# Mutational analysis of a minibinder against a DUF7674 domain-containing protein

The target is a DUF7674 domain-containing protein from a Gammaproteobacteria bacterium.

Target sequence: MTLLELYNTCRKRFPELVHKVDEEHKRLWGSVGEEFAYSWFETLAHTLNHEMNHGVDPVELAGLFEYLEETYLTGDEEVKNCIDVGFTESLFWQVPPTKAARYWLLLPNTLKDLYIDFHDTKPA

Starting design: DDDDEERREEAKAALYRFRVAAEALKRAIYRAYRKVPGSEEAKDIFRDILKDFYQAKKEARKELKELLEEALQ

Predicted complex (target, then binder):
Amino acid sequence: MTLLELYNTCRKRFPELVHKVDEEHKRLWGSVGEEFAYSWFETLAHTLNHEMNHGVDPVELAGLFEYLEETYLTGDEEVKNCIDVGFTESLFWQVPPTKAARYWLLLPNTLKDLYIDFHDTKPA
Amino acid sequence: DDDDEERREEAKAALYRFRVAAEALKRAIYRAYRKVPGSEEAKDIFRDILKDFYQAKKEARKELKELLEEALQ
């Protein structure tokens, strides 16, 4: 699986979430497009952080987390880099530990490992 | 114990400053892209630049973490 395939498949799988991420990406960067795939996945993390801060049910995020784990495990080196450095590095940014804990419990082990490998700690 | 906590906080601050610098560079790349007339060639060039940026970011954060871990021994 290539990064372009990940970008396109993710957009088909989660259309409501994608709408939110596209709006935020447009607000921050002025446009959306496949040339921004790395930036888009970073913006996905920021969008999820916003949803966490506003109390979204963790179950609503579980499907996306599982999809990103599967994609990490089966993707090429560019996909692995995007999910690691683009998405996971930015996840939980500015989410208080008391709020982050609920979502961390549902985060797949692959993504937990990526997070801890960089941050040296849990978000909660 | 207090020395270990202080060194961990300094390491976190270094990683934070690295992220701030990386964000500033990304903003500069994006501003440059916005000044170029849109085209398929420009999109391809920018895609490659952004790909290279994130690859370099991954290597740099790996090197930074290794240096910080050695300093914390």

All structures here are computed, and every statement about binding rests on a prediction of the interface rather than a measurement.

## 1. K51D

The mutation reverses the charge of Lys51, in the binder's second helix. The starting design has no reliable modelled placement on the target, so this lysine has no assignable partners. The mutant underperforms in silico, and the starting sequence remains the working design. Its placement is just as uncertain, although added negative charge may be unwelcome on a target rich in acidic residues.

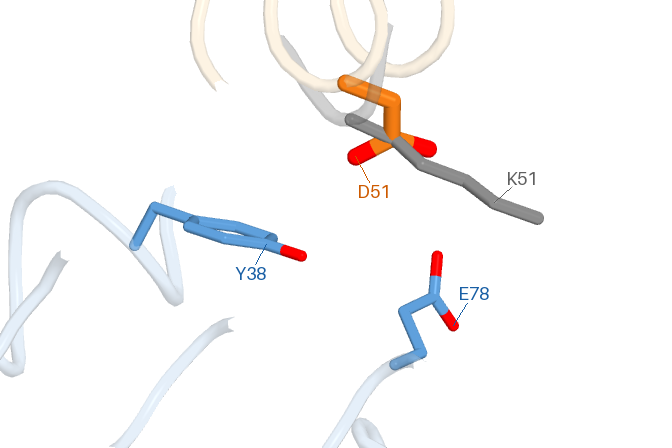
K51D near target Tyr38 and Glu78, with the old side chain in gray, the new one in orange and target residues in blue. Each close-up shows one of several predicted models, with close polar atoms joined by dashes; the text goes by what most predictions agree on, which may be fewer bonds.

## 2. R47K and K57R

Two basic residues of the second helix exchange types, neither having defined contacts beforehand. The mutant is expected to be a much stronger binder and becomes the working design.

The complex now has a credible structure. Lys47 forms a salt bridge with target Glu34 and rests against Glu35, while Arg57 bridges to Glu42 and Glu89 and hydrogen-bonds to the Val85 backbone. Arginine's broad guanidinium group suits several acceptors at once, but the gain cannot be assigned to either mutation alone.

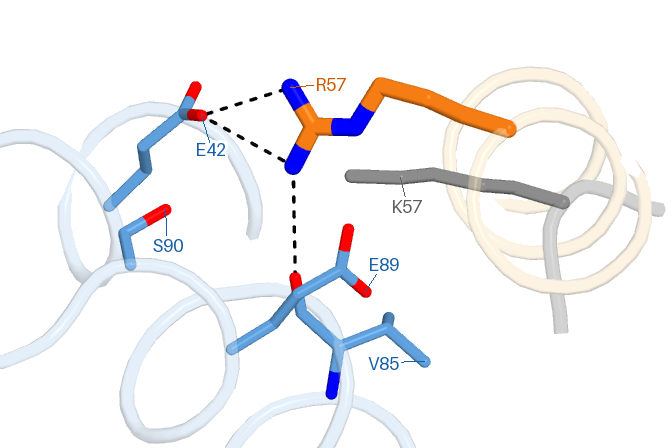
K57R with target Glu42, Val85, Glu89 and Ser90.

## 3. R34Q

Binder Arg34, in the first helix, hydrogen-bonds to the backbone of target Trp29. Replacing it with glutamine is expected to enhance affinity, and the mutation is carried forward. Gln34 keeps that bond, and binder Gln55 now meets target Asn81. A shorter, neutral donor may make the same backbone bond more economically, though the contacts do not clearly account for the improvement.

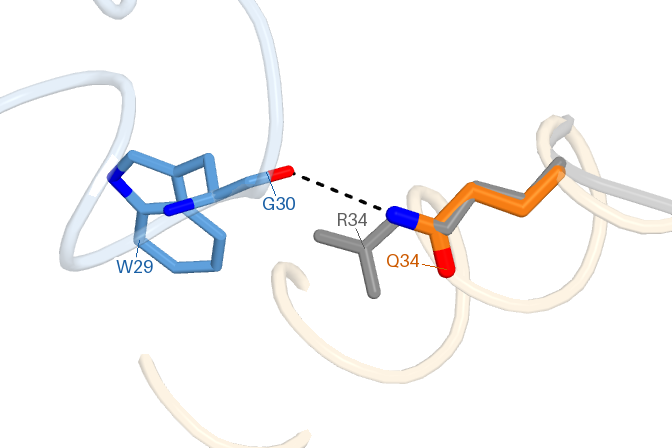
R34Q beside target Trp29 and Gly30.

## 4. K65R

Late in the second helix, Lys65 hydrogen-bonds to the backbone of target Phe118 and pairs with Asp120. Arginine is predicted to be tolerated, with no real gain, so the working design keeps lysine. Arg65 retains the backbone bond and leans on Phe118 but lacks the salt bridge, a trade that appears roughly even.

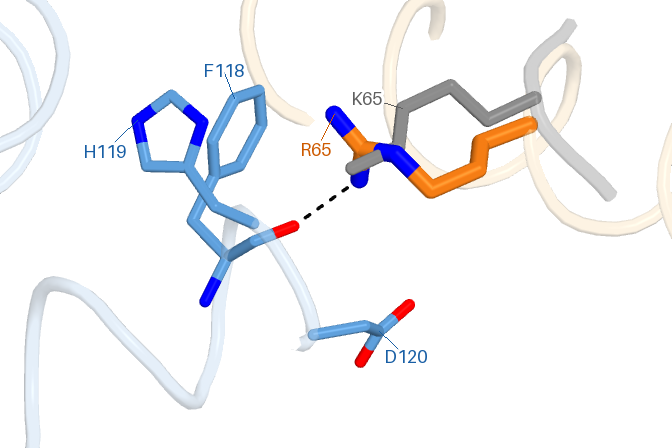
K65R with target Phe118, His119 and Asp120.

## 5. K51Y and Q55S

These mutations lie a turn apart on the second helix, where Lys51 lies against target Tyr38 and Gln55 against Asn81. The mutant is a poorer predicted binder and is set aside.

Tyr51 reaches Tyr38, Glu78 and Asn81, and Ser55 hydrogen-bonds to Asn81. However, binder Tyr54 loses contact with target Ser39, and Arg61 no longer packs against Glu89. The bulky ring may disturb the seating of the helix, or the lost positive charge may matter; this mutant alone cannot separate the two mutations.

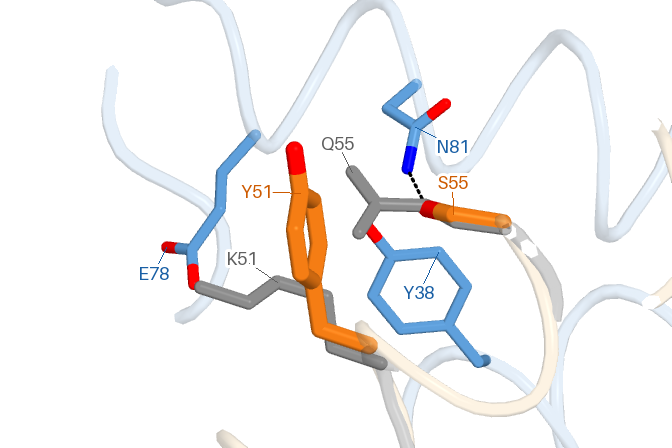
K51Y and Q55S with target Tyr38, Glu78 and Asn81.

## 6. E23Q and R61Y

Glu23, in the first helix, sits close to the like-charged target Glu42. Arg61, in the second, forms a salt bridge with Glu89 and packs against it and Phe118. Mutating both leaves expected affinity about the same, and neither mutation is kept.

Gln23 only grazes Trp29, and Tyr61 retains just the Phe118 contact. Meanwhile, binder Arg19 gains salt bridges with Glu42 and Glu89 and a hydrogen bond to Ser90. These bonds and the relief of repulsion may offset the loss of Arg61.

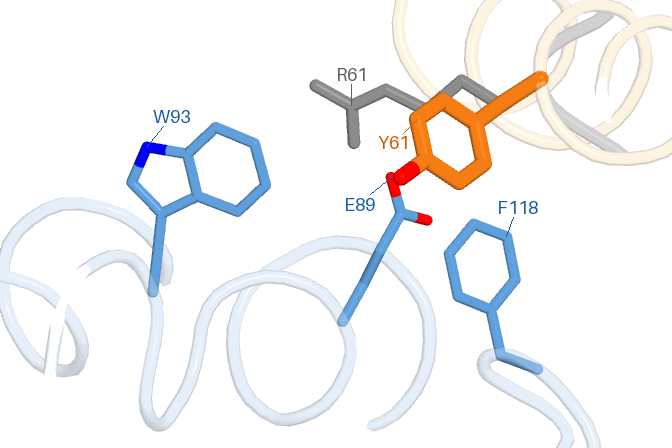
R61Y with target Glu89, Trp93 and Phe118.

## 7. F46Y

This mutation adds a hydroxyl to Phe46, a second-helix residue that nestles against the target loop at Glu35 and Phe36. It is predicted to be severely damaging and is discarded. Tyr46 makes no lasting contact with the target, and the salt bridge from binder Lys43 to target Glu34 disappears. The site probably favors a wholly nonpolar ring, with either no room or no partner for a hydroxyl.

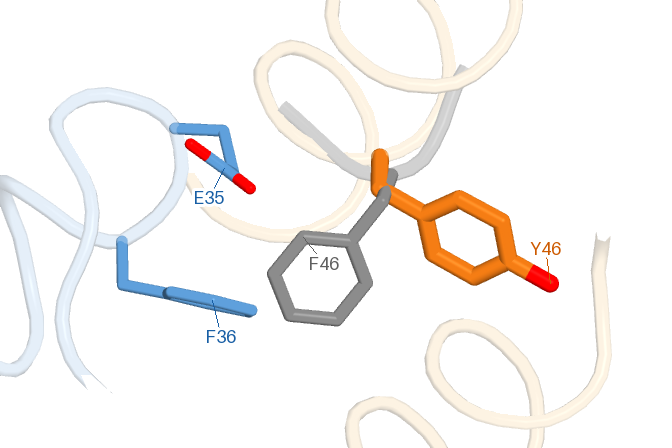
F46Y beside target Glu35 and Phe36.

## 8. Y54T

Tyr54, midway along the second helix, contacts target Tyr38, Ser39, Glu42, Val85 and Gly86, and hydrogen-bonds to Glu42. With threonine here, the mutant is expected to be a far weaker binder, so tyrosine stays. The complex can no longer be modelled with confidence. Threonine has a hydroxyl but neither the reach nor the aromatic surface of tyrosine, which likely anchors the binder between these two stretches of the target.

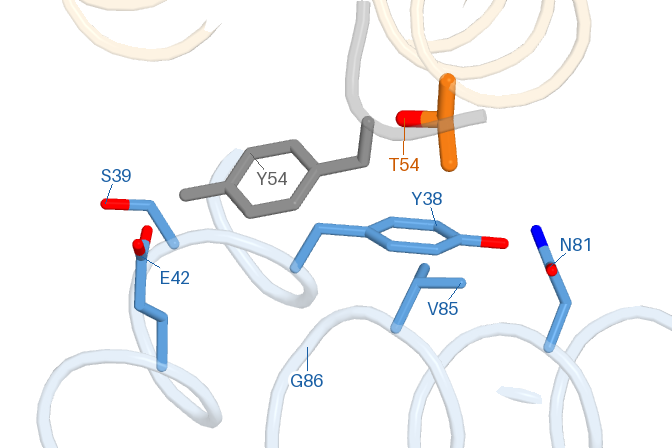
Y54T with target Tyr38, Ser39, Glu42, Asn81, Val85 and Gly86.

## 9. F53Y and R61M

Binder Phe53 has no persistent target partner, whereas Arg61 engages Glu89 and Phe118. The double mutant performs comparably in silico, leaving the working design unchanged. Tyr53 also stays off the target, and Met61 preserves the packing with Phe118 without the salt bridge. New hydrogen bonds, from binder Arg19 to Ser90 and from Lys26 to Ser39, may compensate.

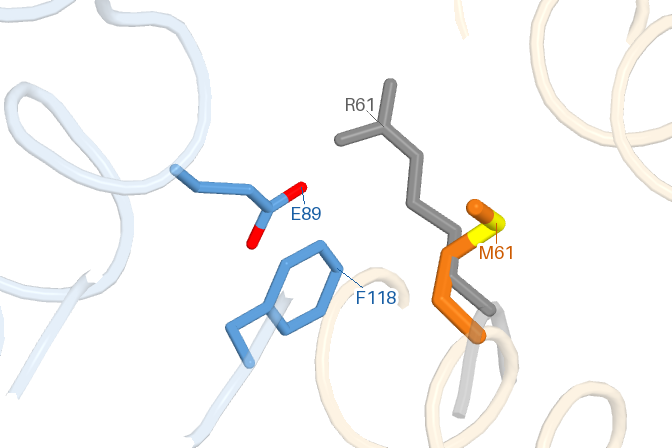
R61M with target Glu89 and Phe118.

## 10. Y33N

Tyr33, in the first helix, hydrogen-bonds to target Glu35 and lies across Glu35 and Phe36. Asparagine in its place is expected to reduce affinity and is not adopted.

Asn33 instead bonds to the Trp29 backbone and touches Gly30 and Ser31. The binder shifts, losing the contact of its Arg19 with Trp93 and the salt bridge of its Lys26 with Glu42. A short amide presumably cannot hold the loop as the aromatic ring does.

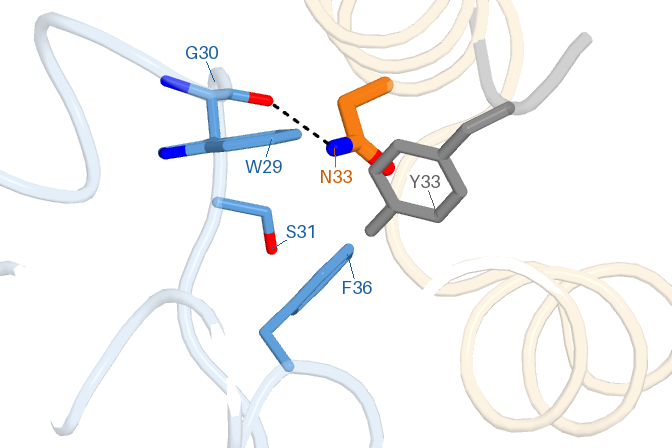
Y33N with target Trp29, Gly30, Ser31 and Phe36, the old binder superimposed on the new pose.

## 11. R61M and K65R

This mutant alters both Arg61, which contacts target Glu89 and Phe118, and Lys65, which bonds to the Phe118 backbone and Asp120. The pair is predicted to be tolerated but offers no advantage, and the working design stands.

Met61 packs against Phe118, while Arg65 keeps both of the lysine's bonds and also touches His119. As in mutant 6, binder Arg19 takes up Glu42, Glu89 and Ser90. The charge at position 61 thus seems dispensable, perhaps because another arginine can serve the same acidic patch.

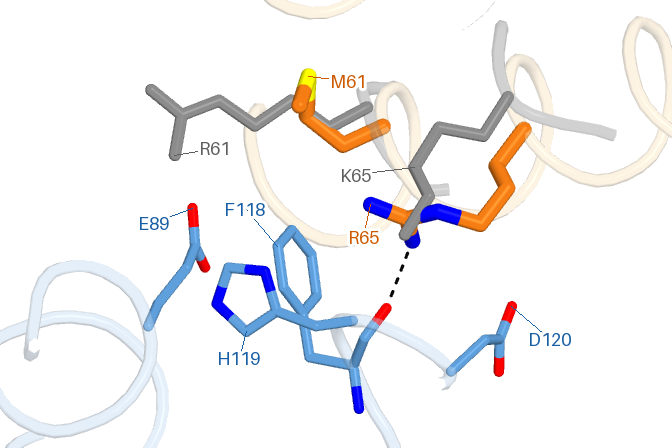
K65R and R61M with target Glu89, Phe118, His119 and Asp120.

## 12. Q55S

Gln55, which rests against target Asn81, is now shortened to serine on its own. The mutant is an essentially equivalent predicted binder, and glutamine is retained. Ser55 hydrogen-bonds to Asn81, apparently an adequate substitute for the packing. This points to K51Y as the likely cause of the decline in mutant 5.

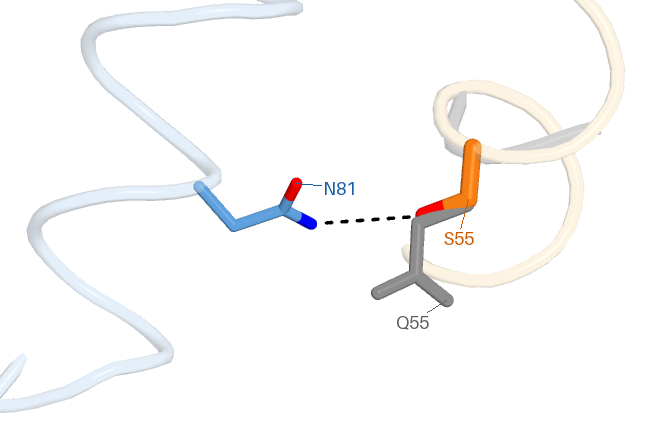
Q55S beside target Asn81.

## 13. K26A

Lys26, in the first helix, runs along target Trp29 and forms a salt bridge with Glu42. Truncated to alanine, it yields a mutant that underperforms badly in silico and is dropped. Ala26 still touches Trp29, but the salt bridge is gone, and binder Tyr54 loses contact with Gly86. Lysine probably serves twice, covering the indole with its aliphatic stem and countering Glu42 with its amine.

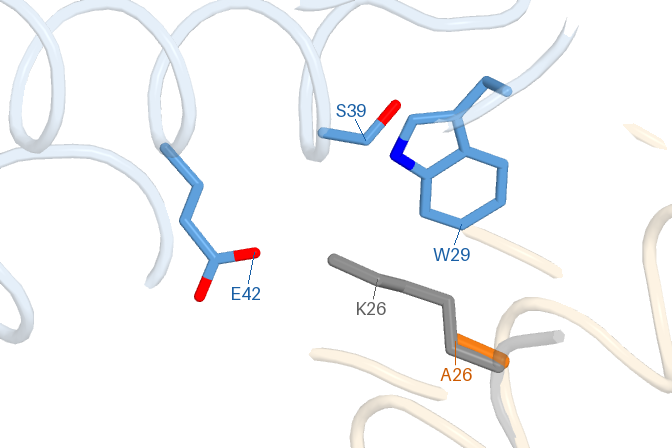
K26A with target Trp29, Ser39 and Glu42.

## 14. K58H

Lys58, one turn beyond binder Tyr54, pairs with target Asp84 and packs against Val85 and Phe118. Histidine is predicted to be advantageous here and enters the working design.

His58 keeps the nonpolar contacts and exchanges the salt bridge for a hydrogen bond to Glu89. Elsewhere, binder Lys26 gains a bond to Ser39, while Arg57 releases the Val85 backbone and Lys65 releases Asp120. A compact ring that both packs and hydrogen-bonds may fit this partly hydrophobic site better than a flexible lysine.

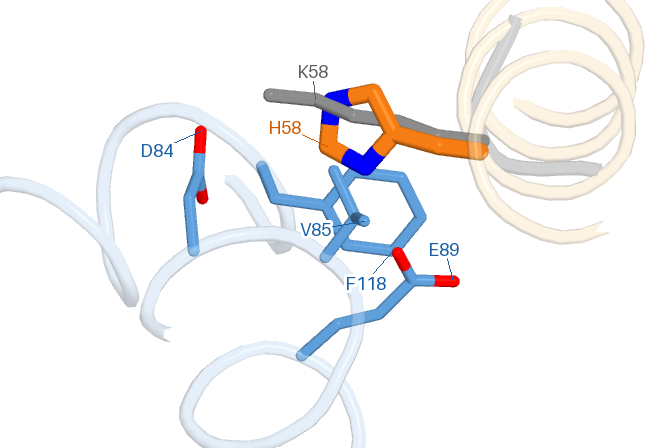
K58H with target Asp84, Val85, Glu89 and Phe118.

## 15. F46S

Serine replaces the Phe46 ring that rests on target Glu35 and Phe36. The mutation is expected to reduce affinity sharply and is rejected. Ser46 reaches only Glu35, and the first helix also suffers: Glu23 loses Trp29, Lys26 loses Ser39, and Arg27 loses its bond to the Leu28 backbone. The nonpolar contact with Phe36 may therefore help to seat both helices.

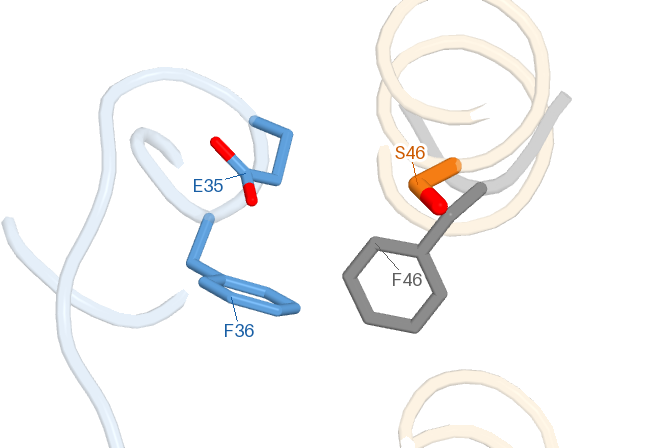
F46S beside target Glu35 and Phe36.

## 16. F46N and Q55E

Asparagine replaces Phe46, the partner of target Glu35 and Phe36, and glutamate replaces Gln55, the partner of Asn81. The result is a much poorer predicted binder, and neither mutation is carried forward. Glu55 packs against Asn81 and hydrogen-bonds to it, but Asn46 scarcely brushes Glu35. The first helix sheds the same contacts as with F46S, casting suspicion on position 46.

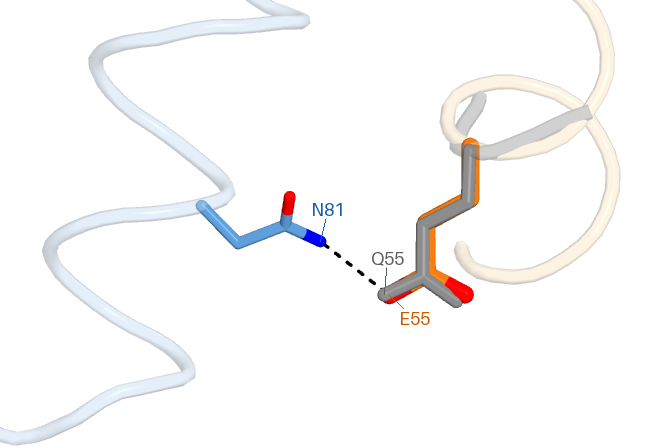
Q55E beside target Asn81.

## 17. F46N

Here Phe46, packed against target Glu35 and Phe36, is changed to asparagine alone. This mutant is expected to be a far weaker binder, and the working design keeps phenylalanine. Asn46 has no stable target contact, and the same first-helix interactions are lost. F46N therefore suffices to explain the previous result. Tyrosine, serine and asparagine all bring a polar group to a site that appears to want a plain hydrophobic ring.

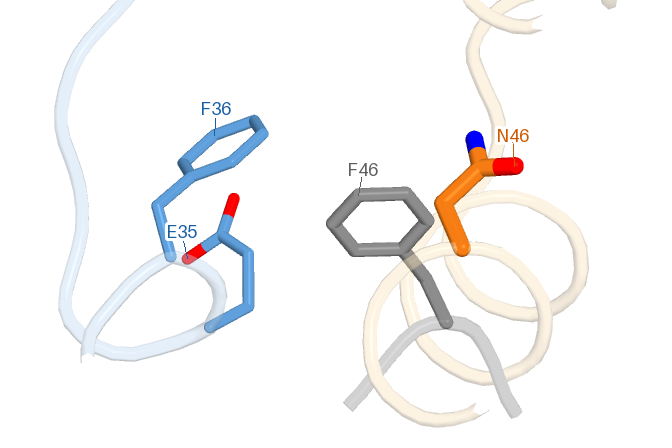
F46N beside target Glu35 and Phe36.

## The final design and what the target favors

The best design is mutant 14, which carries R34Q, R47K, K57R and K58H. It is a far better predicted binder than the starting design, and its interface is modelled with confidence.

Final design: DDDDEERREEAKAALYRFRVAAEALKRAIYRAYQKVPGSEEAKDIFKDILKDFYQARHEARKELKELLEEALQ

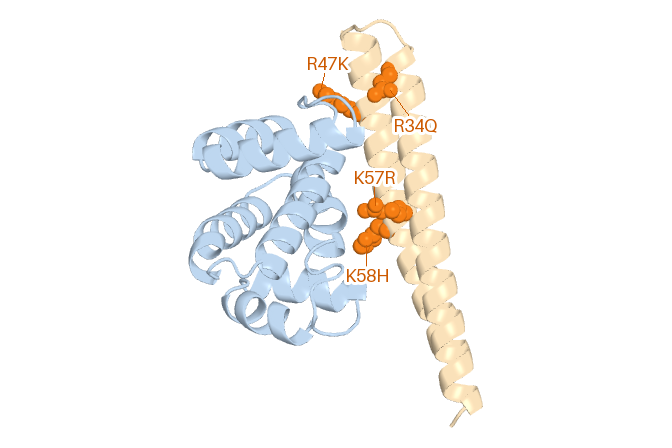
The final complex, with the target in pale blue, the binder in pale orange and side chains that differ from the start as orange spheres.

The predictions favor an interface built on aromatic binder residues: Tyr54 between the target's Tyr38–Glu42 and Val85–Gly86 stretches, and Phe46 and Tyr33 against the loop at Glu35 and Phe36. Around them, basic side chains meet the acidic surface. Binder Lys26 pairs with Glu42 while covering Trp29, and Lys47 and Arg57, favored as a pair, engage Glu34 and Glu42. Histidine is preferred to lysine at position 58, beside target Val85, Glu89 and Phe118, and glutamine to arginine at position 34, beside the Trp29 backbone.

Binder positions 55, 61 and 65 appear more permissive, provided they still reach target Asn81 or Phe118. The predictions argue against shrinking Tyr54, Tyr33 or Lys26, against polar groups at position 46, even a single added hydroxyl, and, less firmly, against replacing Lys51 with aspartate or tyrosine.